How does a binder grip a surface built partly from loops and partly from helices, where greasy side chains lie among polar and charged ones? It has to cover the greasy groups while replacing the hydrogen bonds that polar groups lose when water leaves. Our target is a MIP18 family-like domain-containing protein, and our binder is a nanobody. All the structures and outcomes here are computed, and none is measured.

The target sequence: MYLSLFKTKYSLSLAEKVREKLRNFRDPVTGLSIVESQAMLSVKELDEGIIQIEFTPSSPYNPMAFSYAMALKAISLKVEGVKKVAVICKNHVMADRINEEVNR

The starting nanobody: QVQLQESGGGLVMTGGSLRLSCAVSGRPLDDFVIAWFRQAPGKEREFVSGMIWKFGMAYSADSVKDRFTISRDKTKNTVYLQMNSLKPEDTAVYYCAAMKPGFGANLANEAEYDYWGQGTQVTVSS

Predicted structure:
Amino acid sequence: MYLSLFKTKYSLSLAEKVREKLRNFRDPVTGLSIVESQAMLSVKELDEGIIQIEFTPSSPYNPMAFSYAMALKAISLKVEGVKKVAVICKNHVMADRINEEVNR
Amino acid sequence: QVQLQESGGGLVMTGGSLRLSCAVSGRPLDDFVIAWFRQAPGKEREFVSGMIWKFGMAYSADSVKDRFTISRDKTKNTVYLQMNSLKPEDTAVYYCAAMKPGFGANLANEAEYDYWGQGTQVTVSS
């Protein structure tokens, strides 16, 4: 029990490592990270090395949503231990098309 | 600097079809959004259909999504609006518009579009 809490406190899970790498990727115009640019973003490890990222763009009509989906995937694949990344865009007028293309 | 020129408007009977063209010049449109807006007499200008140039991903307003299709020809640097099953309420001046999207952009918000064509009249008669 204490060793488990101690490990969690002083080491990052793969999902947390991915989220931290994403937080460091910033828009040079706004200064916001790709994480802060979304209305919602979650990172989960579904199985060893298998990452799922769900995000809701700042607006259902944000034309940058596909670019964000591709960047989320590409950046996350650079994290050591990540084998596969699935990206799910939610609450966007092009979500089905984006999700089809980014996960191909 | 981006220049837009619409063409293809005209008079058509109810149920007919028209294809509008928007020729784009000035500079590469790699990350631009190109959209069609329309304005009927006495009404506010409204979003019709838009496309993210680079990816060909498109969205059309609910009122026209079953009848209008936006497309592009990258070799001609041109965006098209195919309008089928036209109705008298589609009568309007149709405008082509472009923006370079930034953070938080909204493709349906006309205030975010920096470049506009002169418009082409579409008239649908009974």

Numbering runs sequentially along each chain rather than by an antibody scheme. Substitutions are always in the binder, and each mutant is made from, and compared with, the best design so far.

Q: The starting design has no reliable pose, so we cannot say what its CDR3 residue Pro101 touches. Does P101A give better predicted affinity?

A: No, predicted affinity is poorer. The mutant has no reliable pose either, so contacts cannot explain the loss. Proline stays.

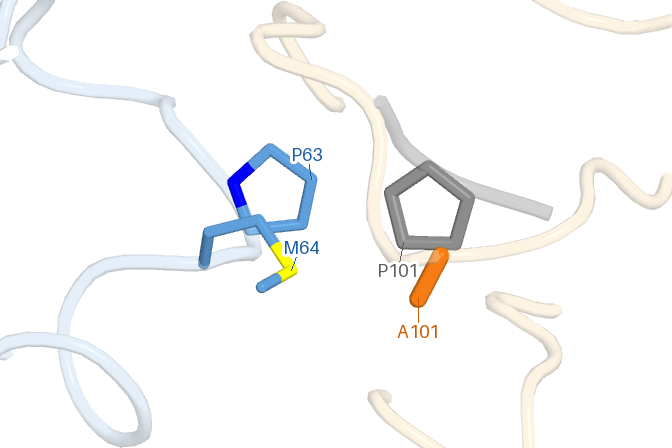
P101A near the target's Pro63 and Met64, with the old side chain gray, the new one orange and target residues blue. Only one of the repeated predictions is pictured each time, with dashes for its possible hydrogen bonds; only those that persist from model to model count as bonds in the text.

Q: Leu107, also in CDR3, likewise has no contacts we can trust. Does L107F retain, exceed or fall short of the starting design's predicted binding?

A: It exceeds it by far, and a confident pose appears. Phe107 makes a backbone-to-backbone hydrogen bond with the target's Tyr61 and packs against Tyr61, Pro63, Val93 and Met94. A broad, flat ring probably bridges these two target loops better than leucine can. We carry L107F forward.

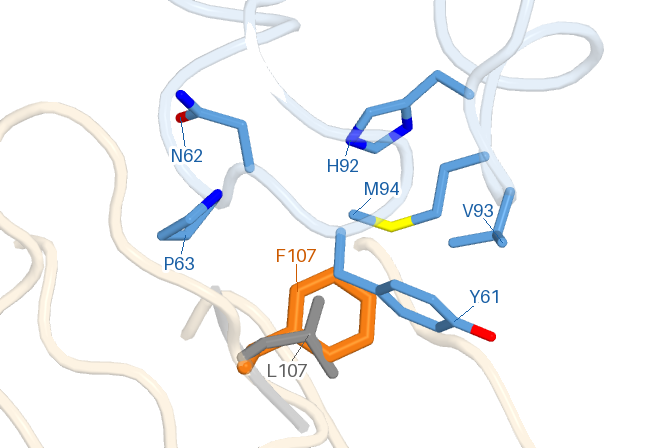
L107F with target residues Tyr61, Pro63, Val93 and Met94.

Q: In CDR2, Ala58 grazes the target's Met94, and Tyr59 rests on Val93 and Met94. In CDR3, Gly104 brushes the target's Ser58 and Asn62, while Phe107 spans the two loops. What is the expected outcome of A58S+Y59V+G104A+F107Y?

A: Probably much diminished binding, with no dependable pose. Tyrosine may push a hydroxyl into a greasy site, and valine removes a packing ring, but four simultaneous substitutions let us blame none individually.

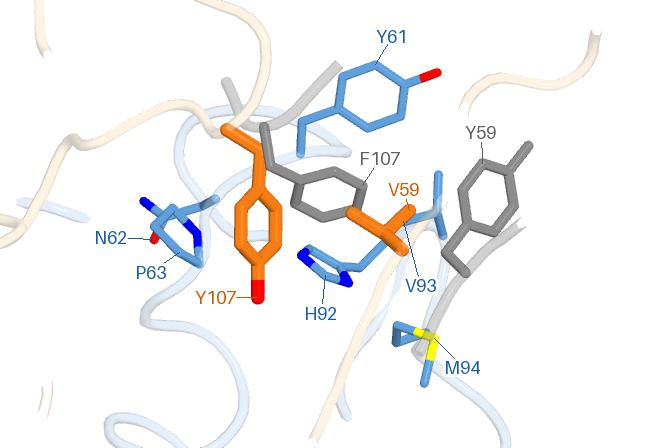
F107Y and Y59V with target residues Tyr61, Pro63, Val93 and Met94.

Q: CDR3's Phe103 lies against the target's Thr30, Leu32 and Ser37, and Gly104 makes only its glancing contacts. If F103T+G104R were built, would we expect it to beat the best design so far?

A: Most likely, yes. Thr103 just reaches the target's Val29 and Thr30, and Arg104 skims Asn62 and Pro63. The binder's Ala105 gains backbone hydrogen bonds to the target's Ser59 and Asn62, while the binder's Val33, Ile52 and Ala105 stop packing on Pro63. The loop seems to reseat, trading packing for hydrogen bonds. Both substitutions are kept.

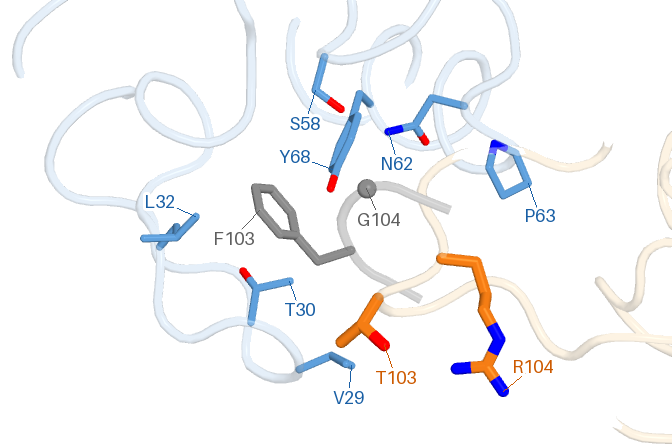
F103T+G104R with target residues Val29, Thr30, Leu32, Asn62 and Pro63.

Q: Phe107 still holds the target's Tyr61, Pro63, Val93 and Met94. Before we order F107T, is it predicted to hurt binding?

A: Yes, predicted binding suffers badly, and the pose becomes uncertain. This single substitution isolates position 107: small, polar threonine presumably cannot cover the surface that the ring does.

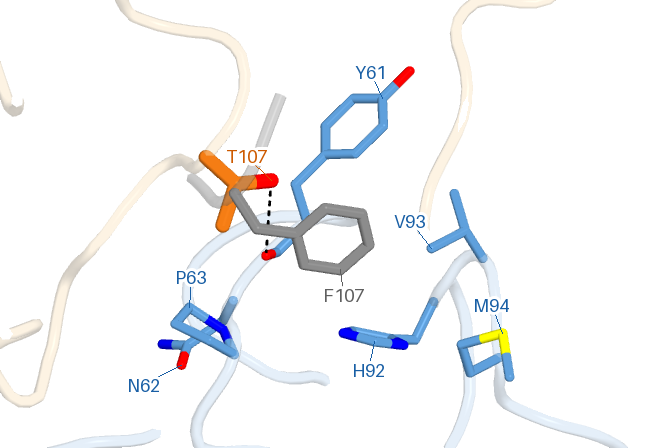
F107T with target residues Tyr61, Pro63, Val93 and Met94.

Q: In CDR3, Met99 lightly touches the target's Pro63, and Asn106 leans on Tyr61. Would you call M99W+N106V a stronger or weaker predicted binder?

A: Much weaker, as modelled, with no trustworthy pose. Tryptophan's bulk or valine's branching close to the backbone could disturb the loop, but we cannot separate them.

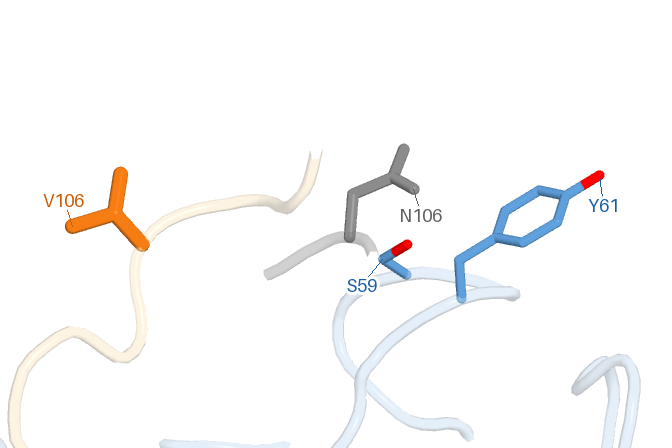
N106V, laid onto the earlier design's pose, with target residues Ser59 and Tyr61.

Q: Thr103 only skims the target's Val29 and Thr30, and CDR3's Ala108 sits against Tyr61. Does T103F+A108V improve predicted affinity?

A: Yes, predicted affinity is better. The restored Phe103 packs on Val29 and Thr30, and Val108 keeps the Tyr61 contact. Either may add buried nonpolar surface. The return of phenylalanine also suggests that removing it was not what helped earlier. Both substitutions go forward.

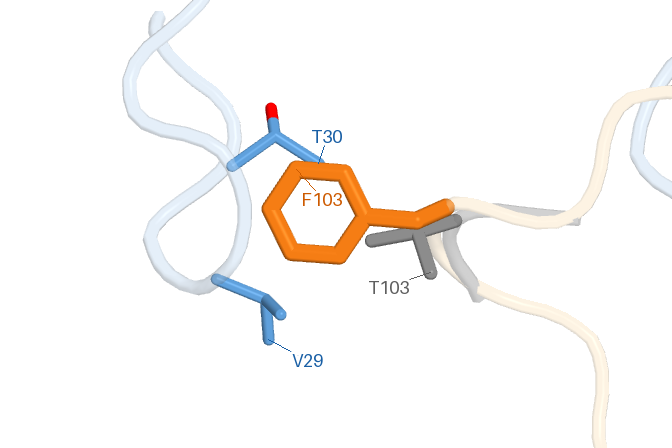
T103F with target residues Val29 and Thr30.

Q: CDR2's Phe55 packs on the target's helical Phe66 and Met70, and Phe107 has its backbone bond to Tyr61 and its four packing partners. Does F55Y+F107P retain, exceed or fall short of the current predicted binding?

A: It falls far short, and no pose is convincing. Proline lacks both an aromatic ring and a backbone NH, which makes it a plausible culprit, though the new hydroxyl at 55 may contribute.

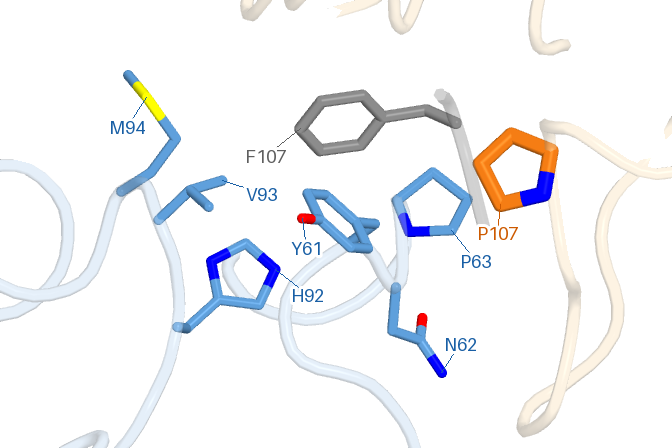
F107P with target residues Tyr61, Pro63, Val93 and Met94.

Q: Val108 rests against the target's Tyr61. What binding outcome do you expect from V108W?

A: Probably a steep decline, and the model no longer settles on a pose. Alanine and valine both fit here, so tryptophan is likely too large.

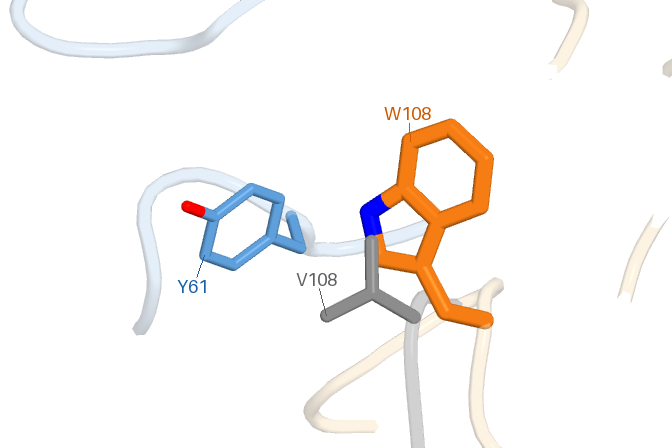
V108W beside the target's Tyr61.

Q: The binder's Ala58 grazes the target's Met94, and its Tyr59 now packs on Tyr61 and Val93. In CDR3, Gly102 brushes the target's Met64, and Phe103 covers Val29 and Thr30. Would A58I+Y59H+G102Q+F103H be expected to beat the best design so far?

A: Most likely, yes. Ile58 still only grazes Met94, and both histidines keep their predecessors' partners. Gln102 now packs on Met64, and the binder's Arg104 settles against Pro63. That extra packing may explain the gain, though no single substitution can claim it. All four are kept.

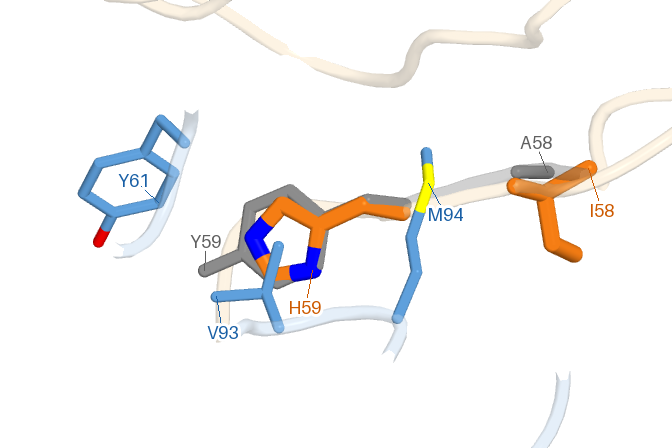
Y59H and A58I with target residues Tyr61, Val93 and Met94.

Q: His103 lies on the target's Val29 and Thr30. Is H103Q predicted to hurt binding?

A: No, it is essentially neutral in the model. Gln103 packs on the same pair, so this spot apparently does not require a ring. With nothing gained, histidine stays.

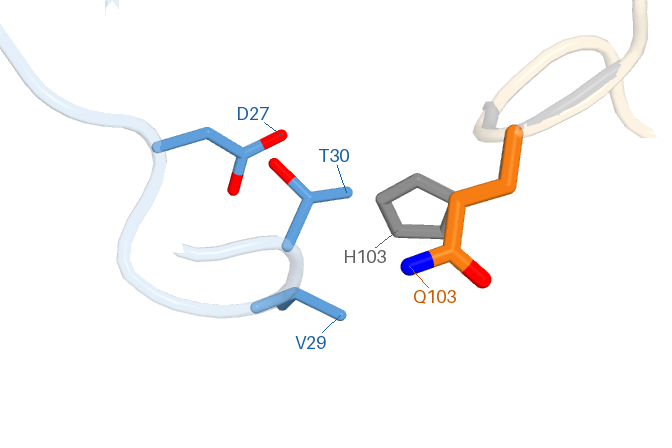
H103Q with target residues Asp27, Val29 and Thr30.

Q: In CDR2, Ile52 touches the target's Met94, Phe55 touches Phe66 and Met70, and Met57 reaches Phe66, Met94, Arg97, Ile98 and Glu101. Phe107 occupies its usual site. Is I52R+F55L+M57L+F107L a stronger or weaker predicted binder?

A: Far weaker by prediction, without a credible pose. It brings charge to a greasy contact, removes two rings and replaces a flexible methionine. Leucine at 107 already fared poorly in the starting design, so we cannot judge the other three separately.

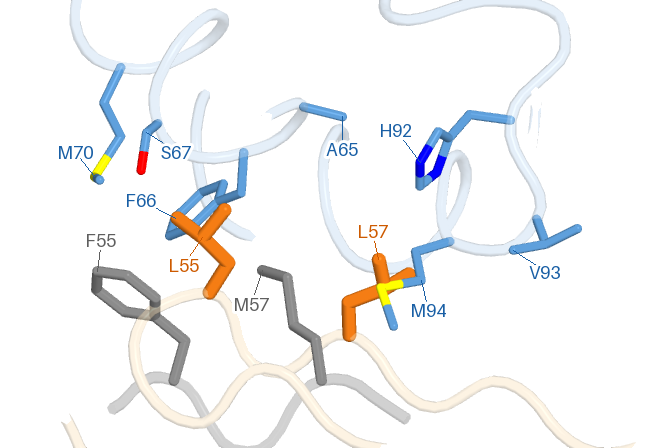
M57L and F55L, laid onto the earlier design's pose, with target residues Phe66, Met70 and Met94.

Q: Asn106 packs on the target's Tyr61. Does N106W give better predicted affinity?

A: No, predicted affinity is much poorer. Trp106 touches the target's Ser59 as well as Tyr61, but the binder's Ala105 loses its hydrogen bond to Ser59, Gln102 comes off Met64, and Arg104 stops packing on Pro63. The large ring seems to gain its contact by displacing its neighbors.

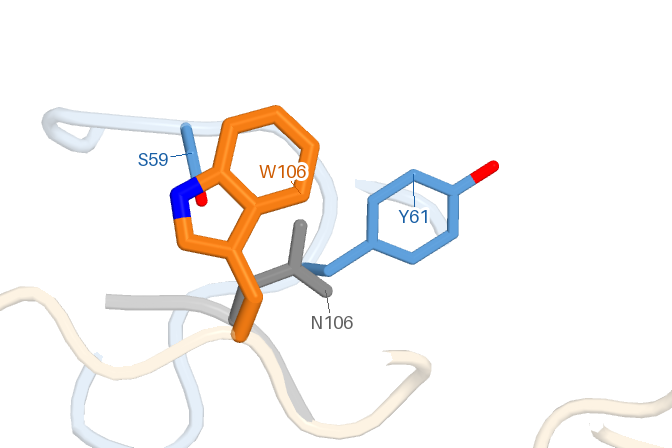
N106W with target residues Ser59 and Tyr61.

Q: Phe55 meets the target's Phe66 and Met70, and Phe107 meets Tyr61, Pro63, Val93 and Met94. Does F55Y+F107I retain, exceed or fall short of the current predicted binding?

A: It falls far short. Tyr55 keeps Phe66 but loses Met70. Ile107 keeps the backbone bond and the packing on Tyr61 and Pro63, yet misses Val93 and Met94. The binder's Met57 also loses Met94, and Gln102 loses Met64. Isoleucine looks too short to bridge the loops, although F55Y may share the blame.

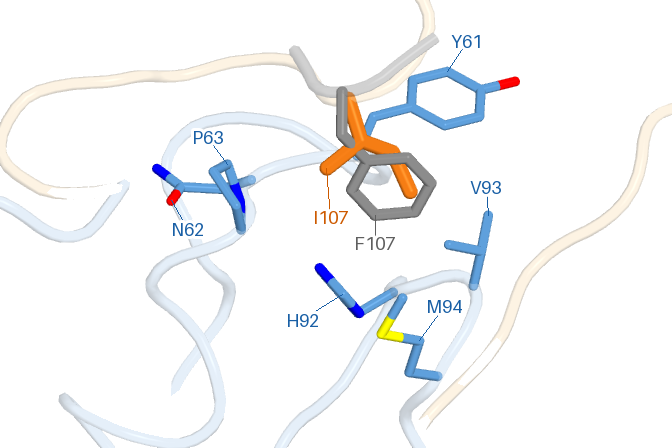
F107I with target residues Tyr61, Pro63, Val93 and Met94.

Q: Ala105 has its backbone hydrogen bond to the target's Ser59, and Asn106 sits on Tyr61. What is the expected outcome of A105K+N106L?

A: Probably sharply diminished binding. Leu106 still packs on Tyr61, but Lys105 loses the bond and merely brushes Tyr61, Asn62 and Pro63. The binder's His103 gains packing on the target's Ser37 and a hydrogen bond to Tyr68, while Gln102 and Arg104 lose their packing. The loop apparently shifts, and its new contacts do not repay the old.

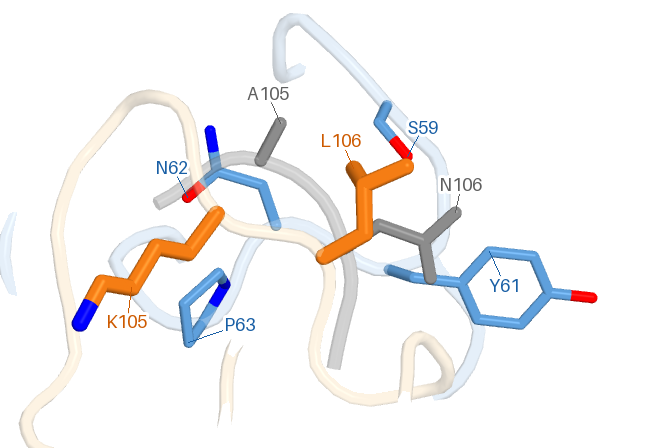
A105K+N106L with target residues Ser59, Tyr61, Asn62 and Pro63.

Q: Gln102 packs on the target's Met64, while CDR3's Glu112 has no steady target contact. Would we expect Q102R+E112R to beat the best design so far?

A: Probably not; it falls far behind and has no secure pose. Arginine may suit Met64 poorly, or the charge reversal at 112 may unsettle the loop. The contacts cannot tell us which.

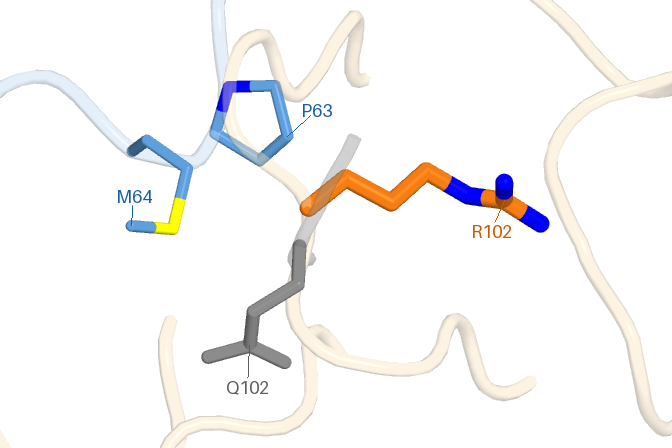
Q102R, laid onto the earlier design's pose, with target residues Pro63 and Met64.

Q: Ile52 packs on the target's Met94, and Arg104 on Pro63. Is I52H+R104S predicted to hurt binding?

A: Yes, predicted binding suffers greatly. His52 gives up Met94 and only grazes Pro63, whereas Ser104 still packs on Pro63. That points toward the lost greasy contact at 52, without clearing the serine.

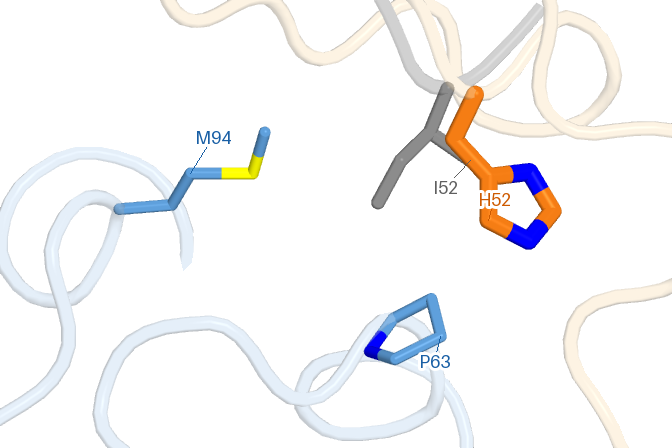
I52H with target residues Pro63 and Met94.

Q: Asn106 rests on the target's Tyr61, and Phe107 bonds to that residue's backbone while bridging the two loops. Would you call N106Q+F107L a stronger or weaker predicted binder?

A: Much weaker in the model, with no reliable pose. This fits leucine's earlier showing at 107, although the longer amide at 106 may also cost something.

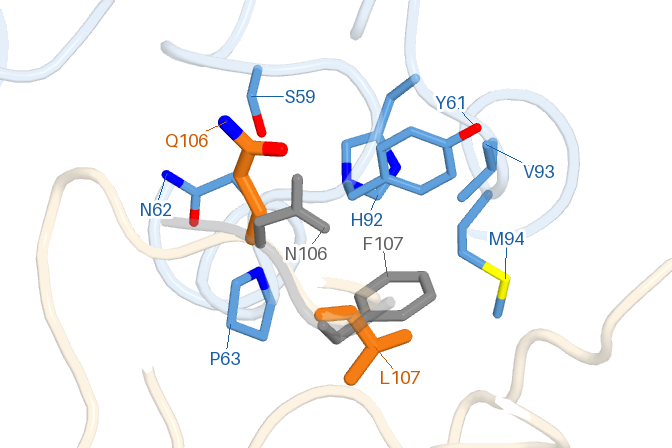
F107L and N106Q with target residues Ser59, Tyr61, Pro63, Val93 and Met94.

The best design overall carries A58I+Y59H+G102Q+F103H+G104R+L107F+A108V. It has a confident modelled interface and is predicted to bind far better than the start.

Its sequence: QVQLQESGGGLVMTGGSLRLSCAVSGRPLDDFVIAWFRQAPGKEREFVSGMIWKFGMIHSADSVKDRFTISRDKTKNTVYLQMNSLKPEDTAVYYCAAMKPQHRANFVNEAEYDYWGQGTQVTVSS

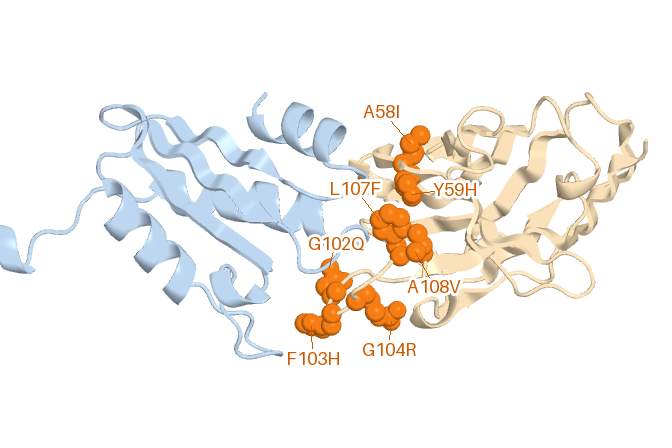
The final complex, with the target pale blue, the binder pale orange and side chains that differ from the start as orange spheres.

So what does this target want? The predictions favor, above all, phenylalanine at binder position 107, bonded through its backbone to the target's Tyr61 and packed against Tyr61, Pro63, Val93 and Met94. Around it they favor compact residues: Ala105 with its backbone bond to the target's Ser59, and Asn106 and Val108 against Tyr61. Elsewhere in CDR3, Met99, Pro101, Gln102 and Arg104 cover the target's Pro63 and Met64, while position 103, over Val29 and Thr30, takes histidine or glutamine about equally well.

In CDR2, the predictions favor nonpolar Ile52, Phe55 and Met57 against the target's Met94 and neighboring helices, and a ring at 59 against Tyr61 and Val93, though these positions change only alongside others. They argue against smaller or polar replacements at 107, tryptophan at 106 or 108, and any new contact bought by dislodging the rest of CDR3.